The target was the DUF2795 domain-containing protein from Salinigranum.

Target sequence: MNDPSGGGGVEERCERLEYPVMRADAAAAFSDVTVDANGDETNLGVVVSESERDSFANPEELYAELEAAVGEPL

Starting minibinder sequence: SLRKQIEKLIKKTKKLAKKLGNKNLQKSIARAEKEFKSGSNHTEKELDFIQTKLEVIEIVLKRQERKLKAAQ

Computed backbone of the complex, before any changes:
């Protein structure tokens, strides 16, 4: 269950949400997901909550936002 | 008011993050507090944004607290 390289788990969770999804709802959906990026534990719910987007239209949009904020592939 | 709610959230989340020793979220709270105090305080949209960040932080901290209690 713990995958520091990310990938299928995070992307799959993005796909399971109902779109369009408001930022607050997406943030809550990822509030139990923590990844290790460059030796730092990063909570993806917190990452989404800091996004400049008010909502996400599709899973690709949300995943891209998470990946960009973390600075590496999830 | 929304400003009062944000002030209460800042105080609440700071206390909990310190109690749980969560340094990364202490930093996130500090960023949100700086944003709240330093001049983005005039629009409802900006305050909603700050409130959302703090509410998510609270959810994460409460989840950590529940996990620690379950390990007792």
């Amino acid at each position: 269950m713990n995958d520091p390289s990310g990938g299928g788990g995070v992307e799959e969770r993005c796909e399971r949400l109902e779109y369009p999804v408001m930022r607050a709802d997406a943030a809550a959906a990822f509030s139990d997901v923590t990844v290790d990026a460059n030796g730092d534990e990063t909570n993806l719910g917190v990452v989404v909550s800091e996004s400049e987007r008010d909502s996400f239209a599709n899973p690709e949009e949300l995943y891209a936002e998470l990946e960009a904020a973390v600075g590496e592939p999830l | 008011s929304l400003r009062k709610q944000i002030e209460k959230l800042i105080k609440k989340t700071k206390k909990l993050a310190k109690k749980l020793g969560n340094k990364n979220l202490q930093k996130s709270i500090a960023r949100a507090e700086k944003e709240f105090k330093s001049g983005s305080n005039h629009t409802e949209k900006e305050l909603d944004f700050i409130q959302t960040k703090l509410e998510v932080i609270e959810i994460v901290l409460k989840r950590q607290e529940r996990k620690l209690k379950a390990a007792q």

All structures and binding effects described here were computed, and would need experiments to confirm them.

## Candidate 1: S28→Y + R31→Y

In the starting design, which served as the first reference, S28 on binder helix 2 grazed target V46 and E50, while R31 formed a salt bridge with that glutamate. The S28→Y + R31→Y change seemed to hurt predicted binding. The complex could not be modelled reliably, although the lost charge and the added bulk were both plausible causes.

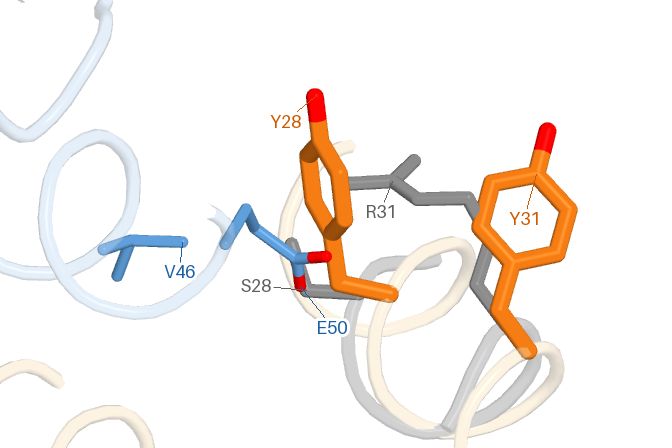
S28→Y + R31→Y near target V46 and E50, with old side chains in gray, new ones in orange and target residues in blue. Each close-up shows one of several predicted models, with close polar atoms joined by dashes; the text follows the consensus of the predictions, so the two can differ.

## Candidate 2: K37→N + T52→D

Binder K37, on helix 2, had no lasting contact with the target, whereas T52, on helix 3, rested against target A24. With K37→N + T52→D, the interaction was predicted to be strongly favoured, and this became the reference. N37 also lacked a partner, and D52 only brushed target A24. These contacts did not explain the gain, and neither edit was tested alone.

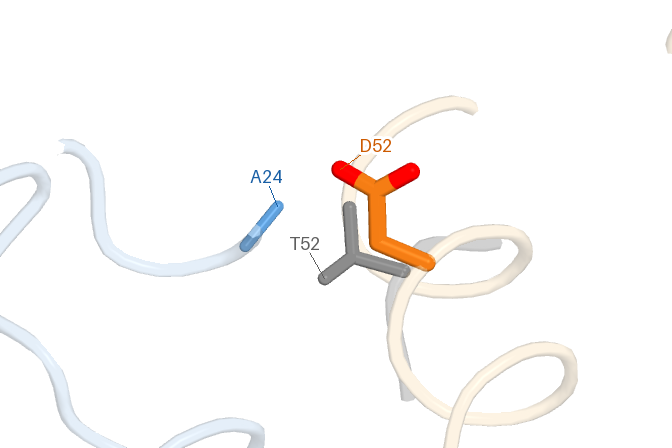
T52→D beside target A24.

## Candidate 3: K53→N

K53→N shortened a helix 3 lysine that lay against target S49 and E50. The result was expected to be a far poorer binder than the reference. No dependable binding geometry emerged. Asparagine probably lacked the reach and positive charge that suited this acidic patch.

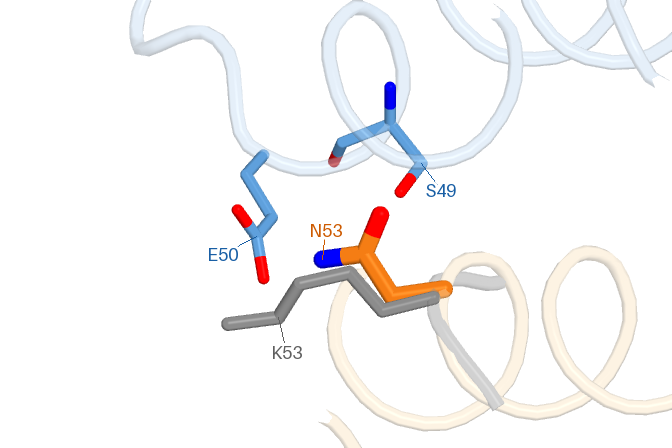
K53→N laid onto the earlier design's pose, with target S49 and E50.

## Candidate 4: V60→Y

V60→Y enlarged a helix 3 valine nestled against target S31 and N43. The edit greatly weakened computed binding. The binder's placement became uncertain, suggesting that the space filled by valine could not accommodate an aromatic ring.

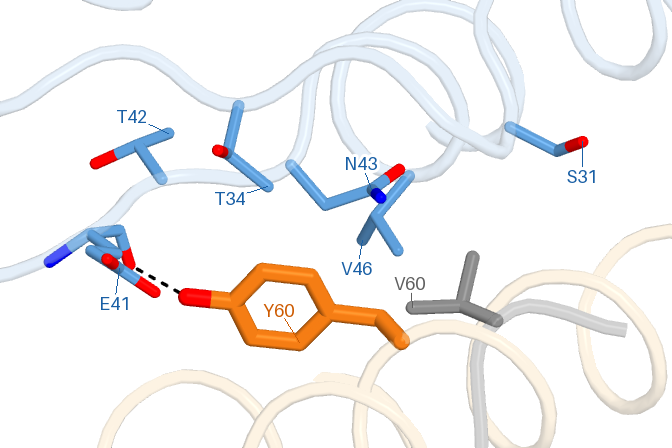
V60→Y among target residues including S31, N43 and V46.

## Candidate 5: N22→M + K27→R

N22→M + K27→R altered a loop residue and a helix 2 residue, neither in steady contact with the target. The predictions pointed to a probable gain in affinity, and both edits were carried forward. R27 formed a salt bridge with target D40, while M22 found no regular partner and binder L25 lost its packing against target V46. The new charge pair offered a plausible explanation, though its contribution was not isolated.

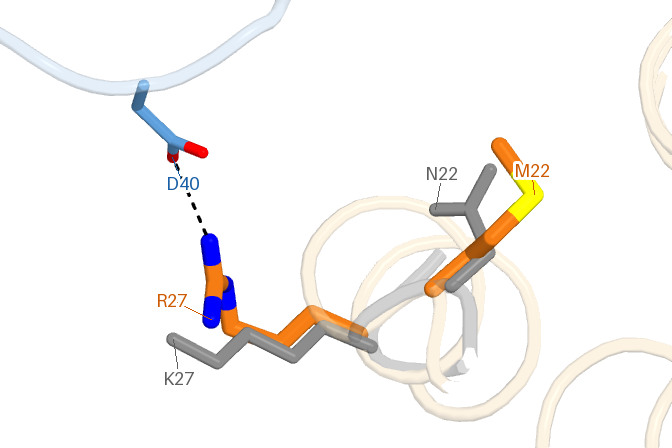
N22→M + K27→R, with target D40.

## Candidate 6: R63→H

Binder R63, on helix 3, hydrogen-bonded to the backbone and side chain of target S31 and leaned on D32. For modelled binding, R63→H was very harmful. H63 touched both residues without the hydrogen bonds, and binder V56 and I57 lost their packing against target V46. Histidine may have disturbed how the helix sat, beyond removing local bonds.

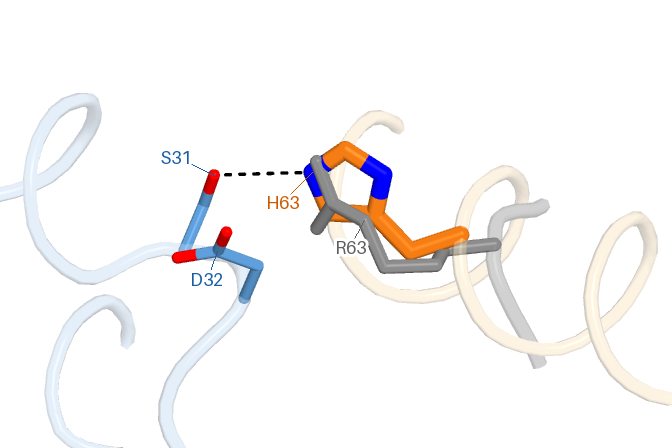
R63→H beside target S31 and D32.

## Candidate 7: N24→H + F49→N + R63→N

On binder helix 2, N24 hydrogen-bonded to the backbone of target E41; on helix 3, F49 lay against target R23 and R63 engaged target S31 and D32. N24→H + F49→N + R63→N appeared to hurt predicted binding. H24 contacted target E41, T42 and N43, bonding to the backbone of the last, and N49 hydrogen-bonded to target R23, but N63 scarcely reached target S31. The new interactions apparently did not make up for the old, though no single edit could be blamed.

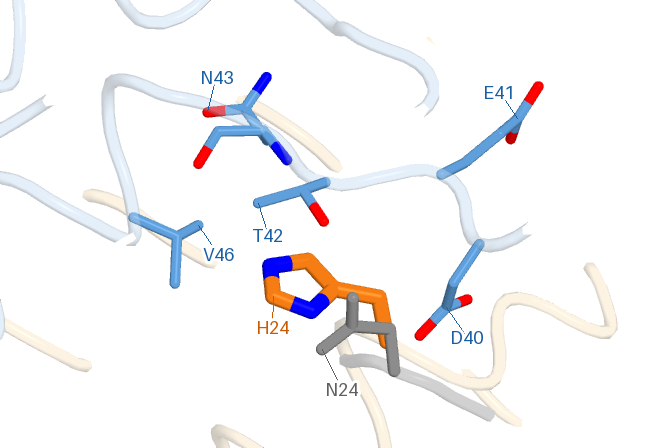
N24→H alongside target E41, T42 and N43.

## Candidate 8: K53→T

K53→T put a short, branched residue in place of the binder lysine lying across target S49 and E50. Under this variant, the interaction was predicted to be heavily disfavoured. As with asparagine, no reliable complex was obtained, reinforcing the inference that the position needed length, positive charge or both.

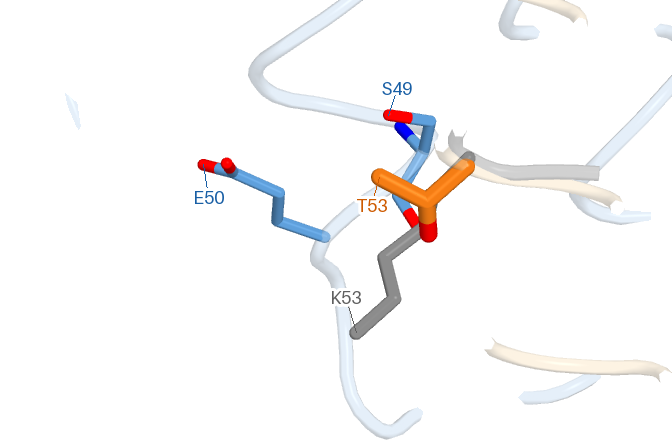
K53→T near target S49 and E50.

## Candidate 9: S28→A

S28→A removed the hydroxyl from a helix 2 serine that lightly touched target V46 and E50. The candidate was modelled as a likely better binder and became the reference. A28 kept the same light contacts, while binder I57 lost its packing against target V46. Alanine may have stabilised the helix or avoided partly burying a polar group; the contacts themselves showed no reason for the gain.

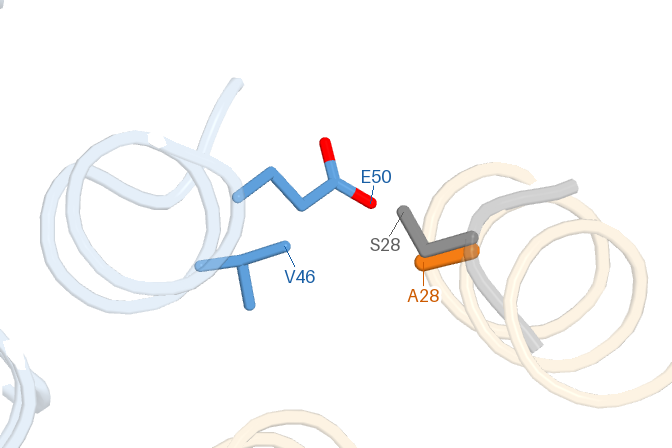
S28→A near target V46 and E50.

## Candidate 10: N24→Y + R27→Y + F49→N

Binder N24 bonded to the backbone of target E41, R27 paired with target D40, and F49 rested on target R23 and E50. N24→Y + R27→Y + F49→N sharply weakened predicted binding. Y24 lay against target T42, N43 and V46, and N49 hydrogen-bonded to target R23, but Y27 had no stable partner. Losing the salt bridge and backbone bond probably contributed, although the edits were not separated.

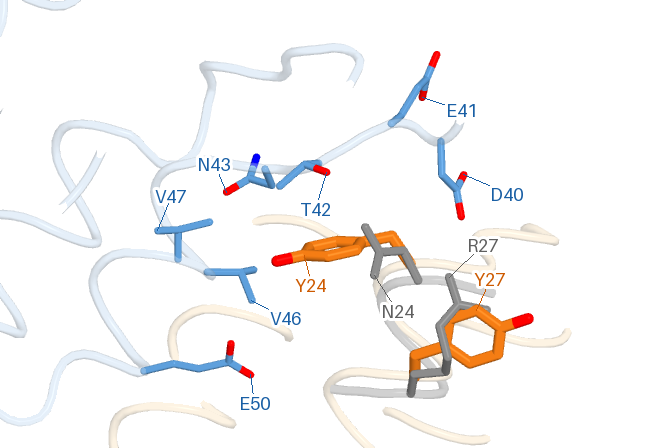
N24→Y + R27→Y, with target residues including D40, E41, T42, N43 and V46.

## Candidate 11: R63→N + Q64→N

R63→N + Q64→N replaced the helix 3 arginine engaging target S31 and D32, together with a neighbour lacking steady contacts. The predictions suggested no real difference in affinity, and the reference was kept. N63 only skimmed those target residues, and N64 remained unengaged. The arginine's hydrogen bonds therefore seemed dispensable, unless N64 compensated, and the earlier penalty may have been specific to histidine.

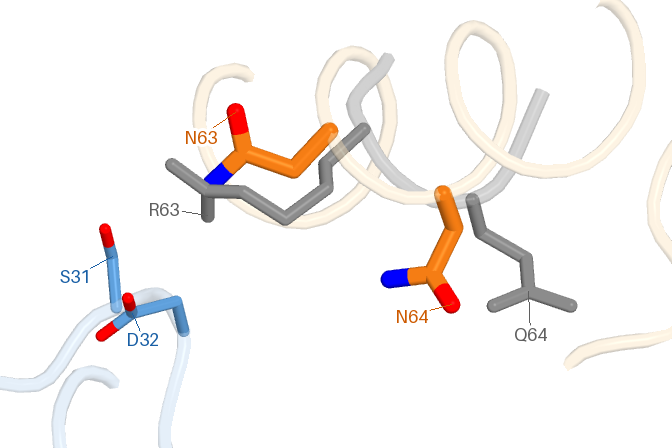
R63→N + Q64→N near target S31 and D32.

## Candidate 12: D52→P

Binder D52 sat within helix 3, in marginal contact with target A24. For computed binding, D52→P was severely harmful. The binder could not be placed with confidence. Proline lacks the backbone amide hydrogen that a helix relies on, and probably distorted this part of the binding surface.

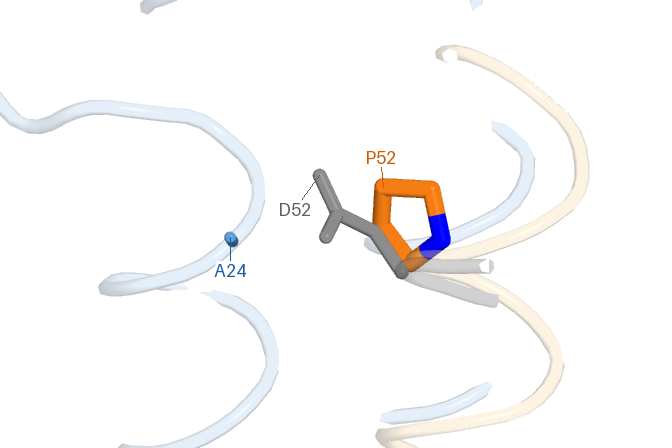
D52→P beside target A24.

## Candidate 13: R31→H + K45→R

Binder R31 on helix 2 and K45 on helix 3 formed salt bridges with target E50 and D54, respectively. The R31→H + K45→R change seemed to hurt predicted binding badly. No trustworthy arrangement was found. Since arginine preserved the charge at position 45, the shorter, mostly neutral histidine was the likelier, though unproven, cause.

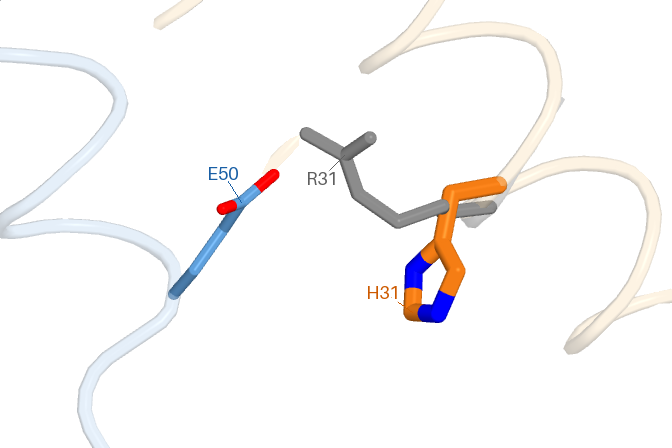
R31→H beside target E50.

## Candidate 14: L25→A + F49→H + R63→N

Binder L25, on helix 2, grazed target V46; F49 lay on target R23 and E50; and R63 engaged target S31 and D32. With L25→A + F49→H + R63→N, the interaction was predicted to be favoured, and this became the reference.

The binder shifted on the target. A25 settled against target V46, while H49 just reached target E52 and N63 brushed target A28 and S31. Binder M22 now met target N43, and N24 gained contact with target T42, moving its backbone hydrogen bond from target E41 to N43. Binder K53 and V56 lost their packing with target S49 and A27, respectively. The smaller side chains may together have allowed a better seating.

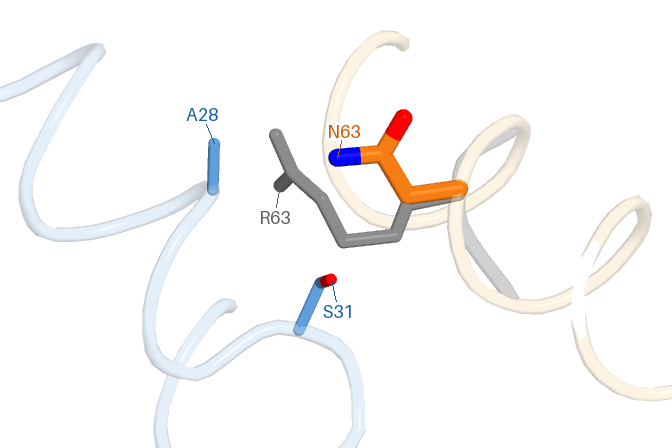
R63→N near target A28 and S31, with the old binder laid onto the new pose.

## Candidate 15: M22→S + A28→N

M22→S + A28→N introduced polar groups where binder M22 and A28 rested on target N43 and E50, respectively. This was expected to be a much poorer binder than the reference. The model gave no reliable placement. Serine may have given up the loop's packing, or asparagine may have crowded a site suited to alanine.

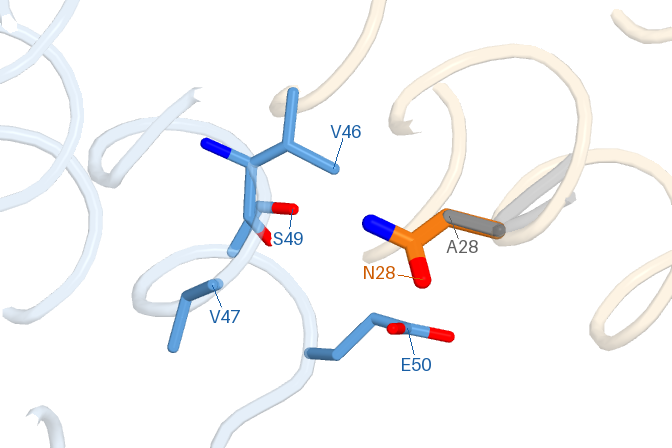
A28→N laid onto the earlier design's pose, with target V46, V47, S49 and E50.

## Candidate 16: V56→E

V56→E placed a charge on helix 3 where valine contacted target A24 and S49. The edit weakened modelled binding. E56 lay against target R23 and A24 and formed a salt bridge with the arginine, but binder D52 lost the bridge it had made with that same residue in the reference. One charge pair apparently just replaced another, at the cost of valine's nonpolar fit.

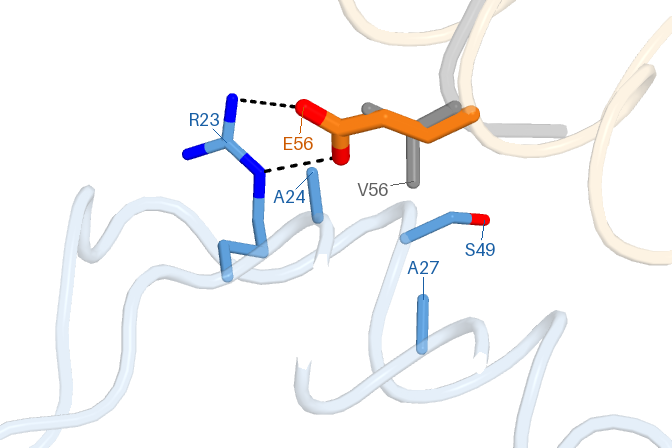
V56→E among target R23, A24, A27 and S49.

## Candidate 17: V56→S + I57→L

On binder helix 3, V56 contacted target A24 and S49, and I57 barely reached that serine. V56→S + I57→L probably made no real difference to predicted affinity and was not adopted. S56 kept valine's partners and L57 met target V46. Binder H49 gained packing and a hydrogen bond with target E52, and K53 reached target R23. These additions may merely have offset serine's smaller nonpolar surface.

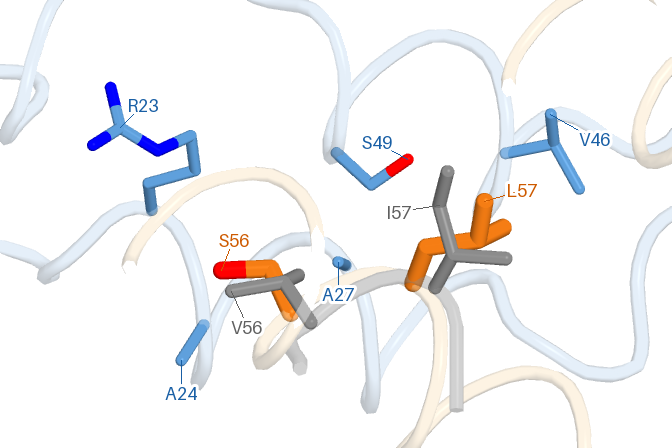
V56→S + I57→L, with target R23, A24, A27, V46 and S49.

## What the predictions favoured

Candidate 14 was the best design overall and was predicted to bind far better than the start. It carried N22→M + L25→A + K27→R + S28→A + K37→N + F49→H + T52→D + R63→N, and its interface was modelled with confidence.

Final sequence: SLRKQIEKLIKKTKKLAKKLGMKNAQRAIARAEKEFNSGSNHTEKELDHIQDKLEVIEIVLKNQERKLKAAQ

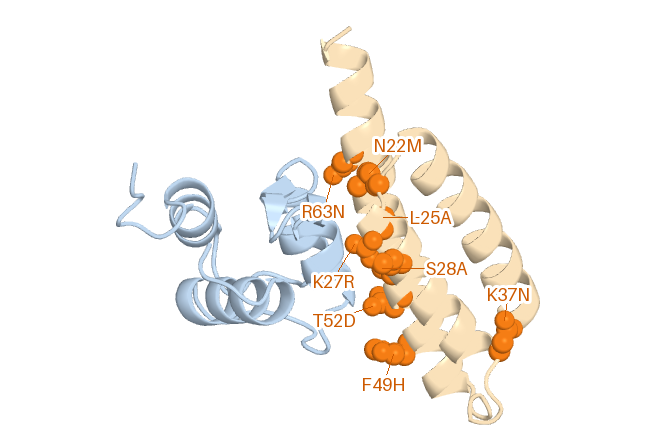
The final complex, with the target in pale blue, the binder in pale orange and side chains that differ from the start as orange spheres.

The predictions favoured long, basic binder side chains facing the target's acidic residues. R27 paired with target D40, R31 with target E50 and K67 with target D32, while K53 also lay against target E50. Binder D52 supplied the opposite charge to target R23.

Between these charges, compact residues were preferred: alanine at binder positions 25 and 28 against target V46 and E50, valine at 56 against target A24 and S49, and valine at 60 against target A27, S31 and G45. Serine at 56 was tolerated alongside leucine at 57. Binder M22 and N24 held the target strand around N43 through packing and a backbone hydrogen bond.

The predictions argued against short polar residues at binder position 53, proline at 52, glutamate at 56, tyrosine at 60 and histidine at 63, where asparagine was acceptable in some combinations. Less certainly, because those edits came in groups, they also disfavoured enlarging position 28 or giving up the arginines at 27 and 31.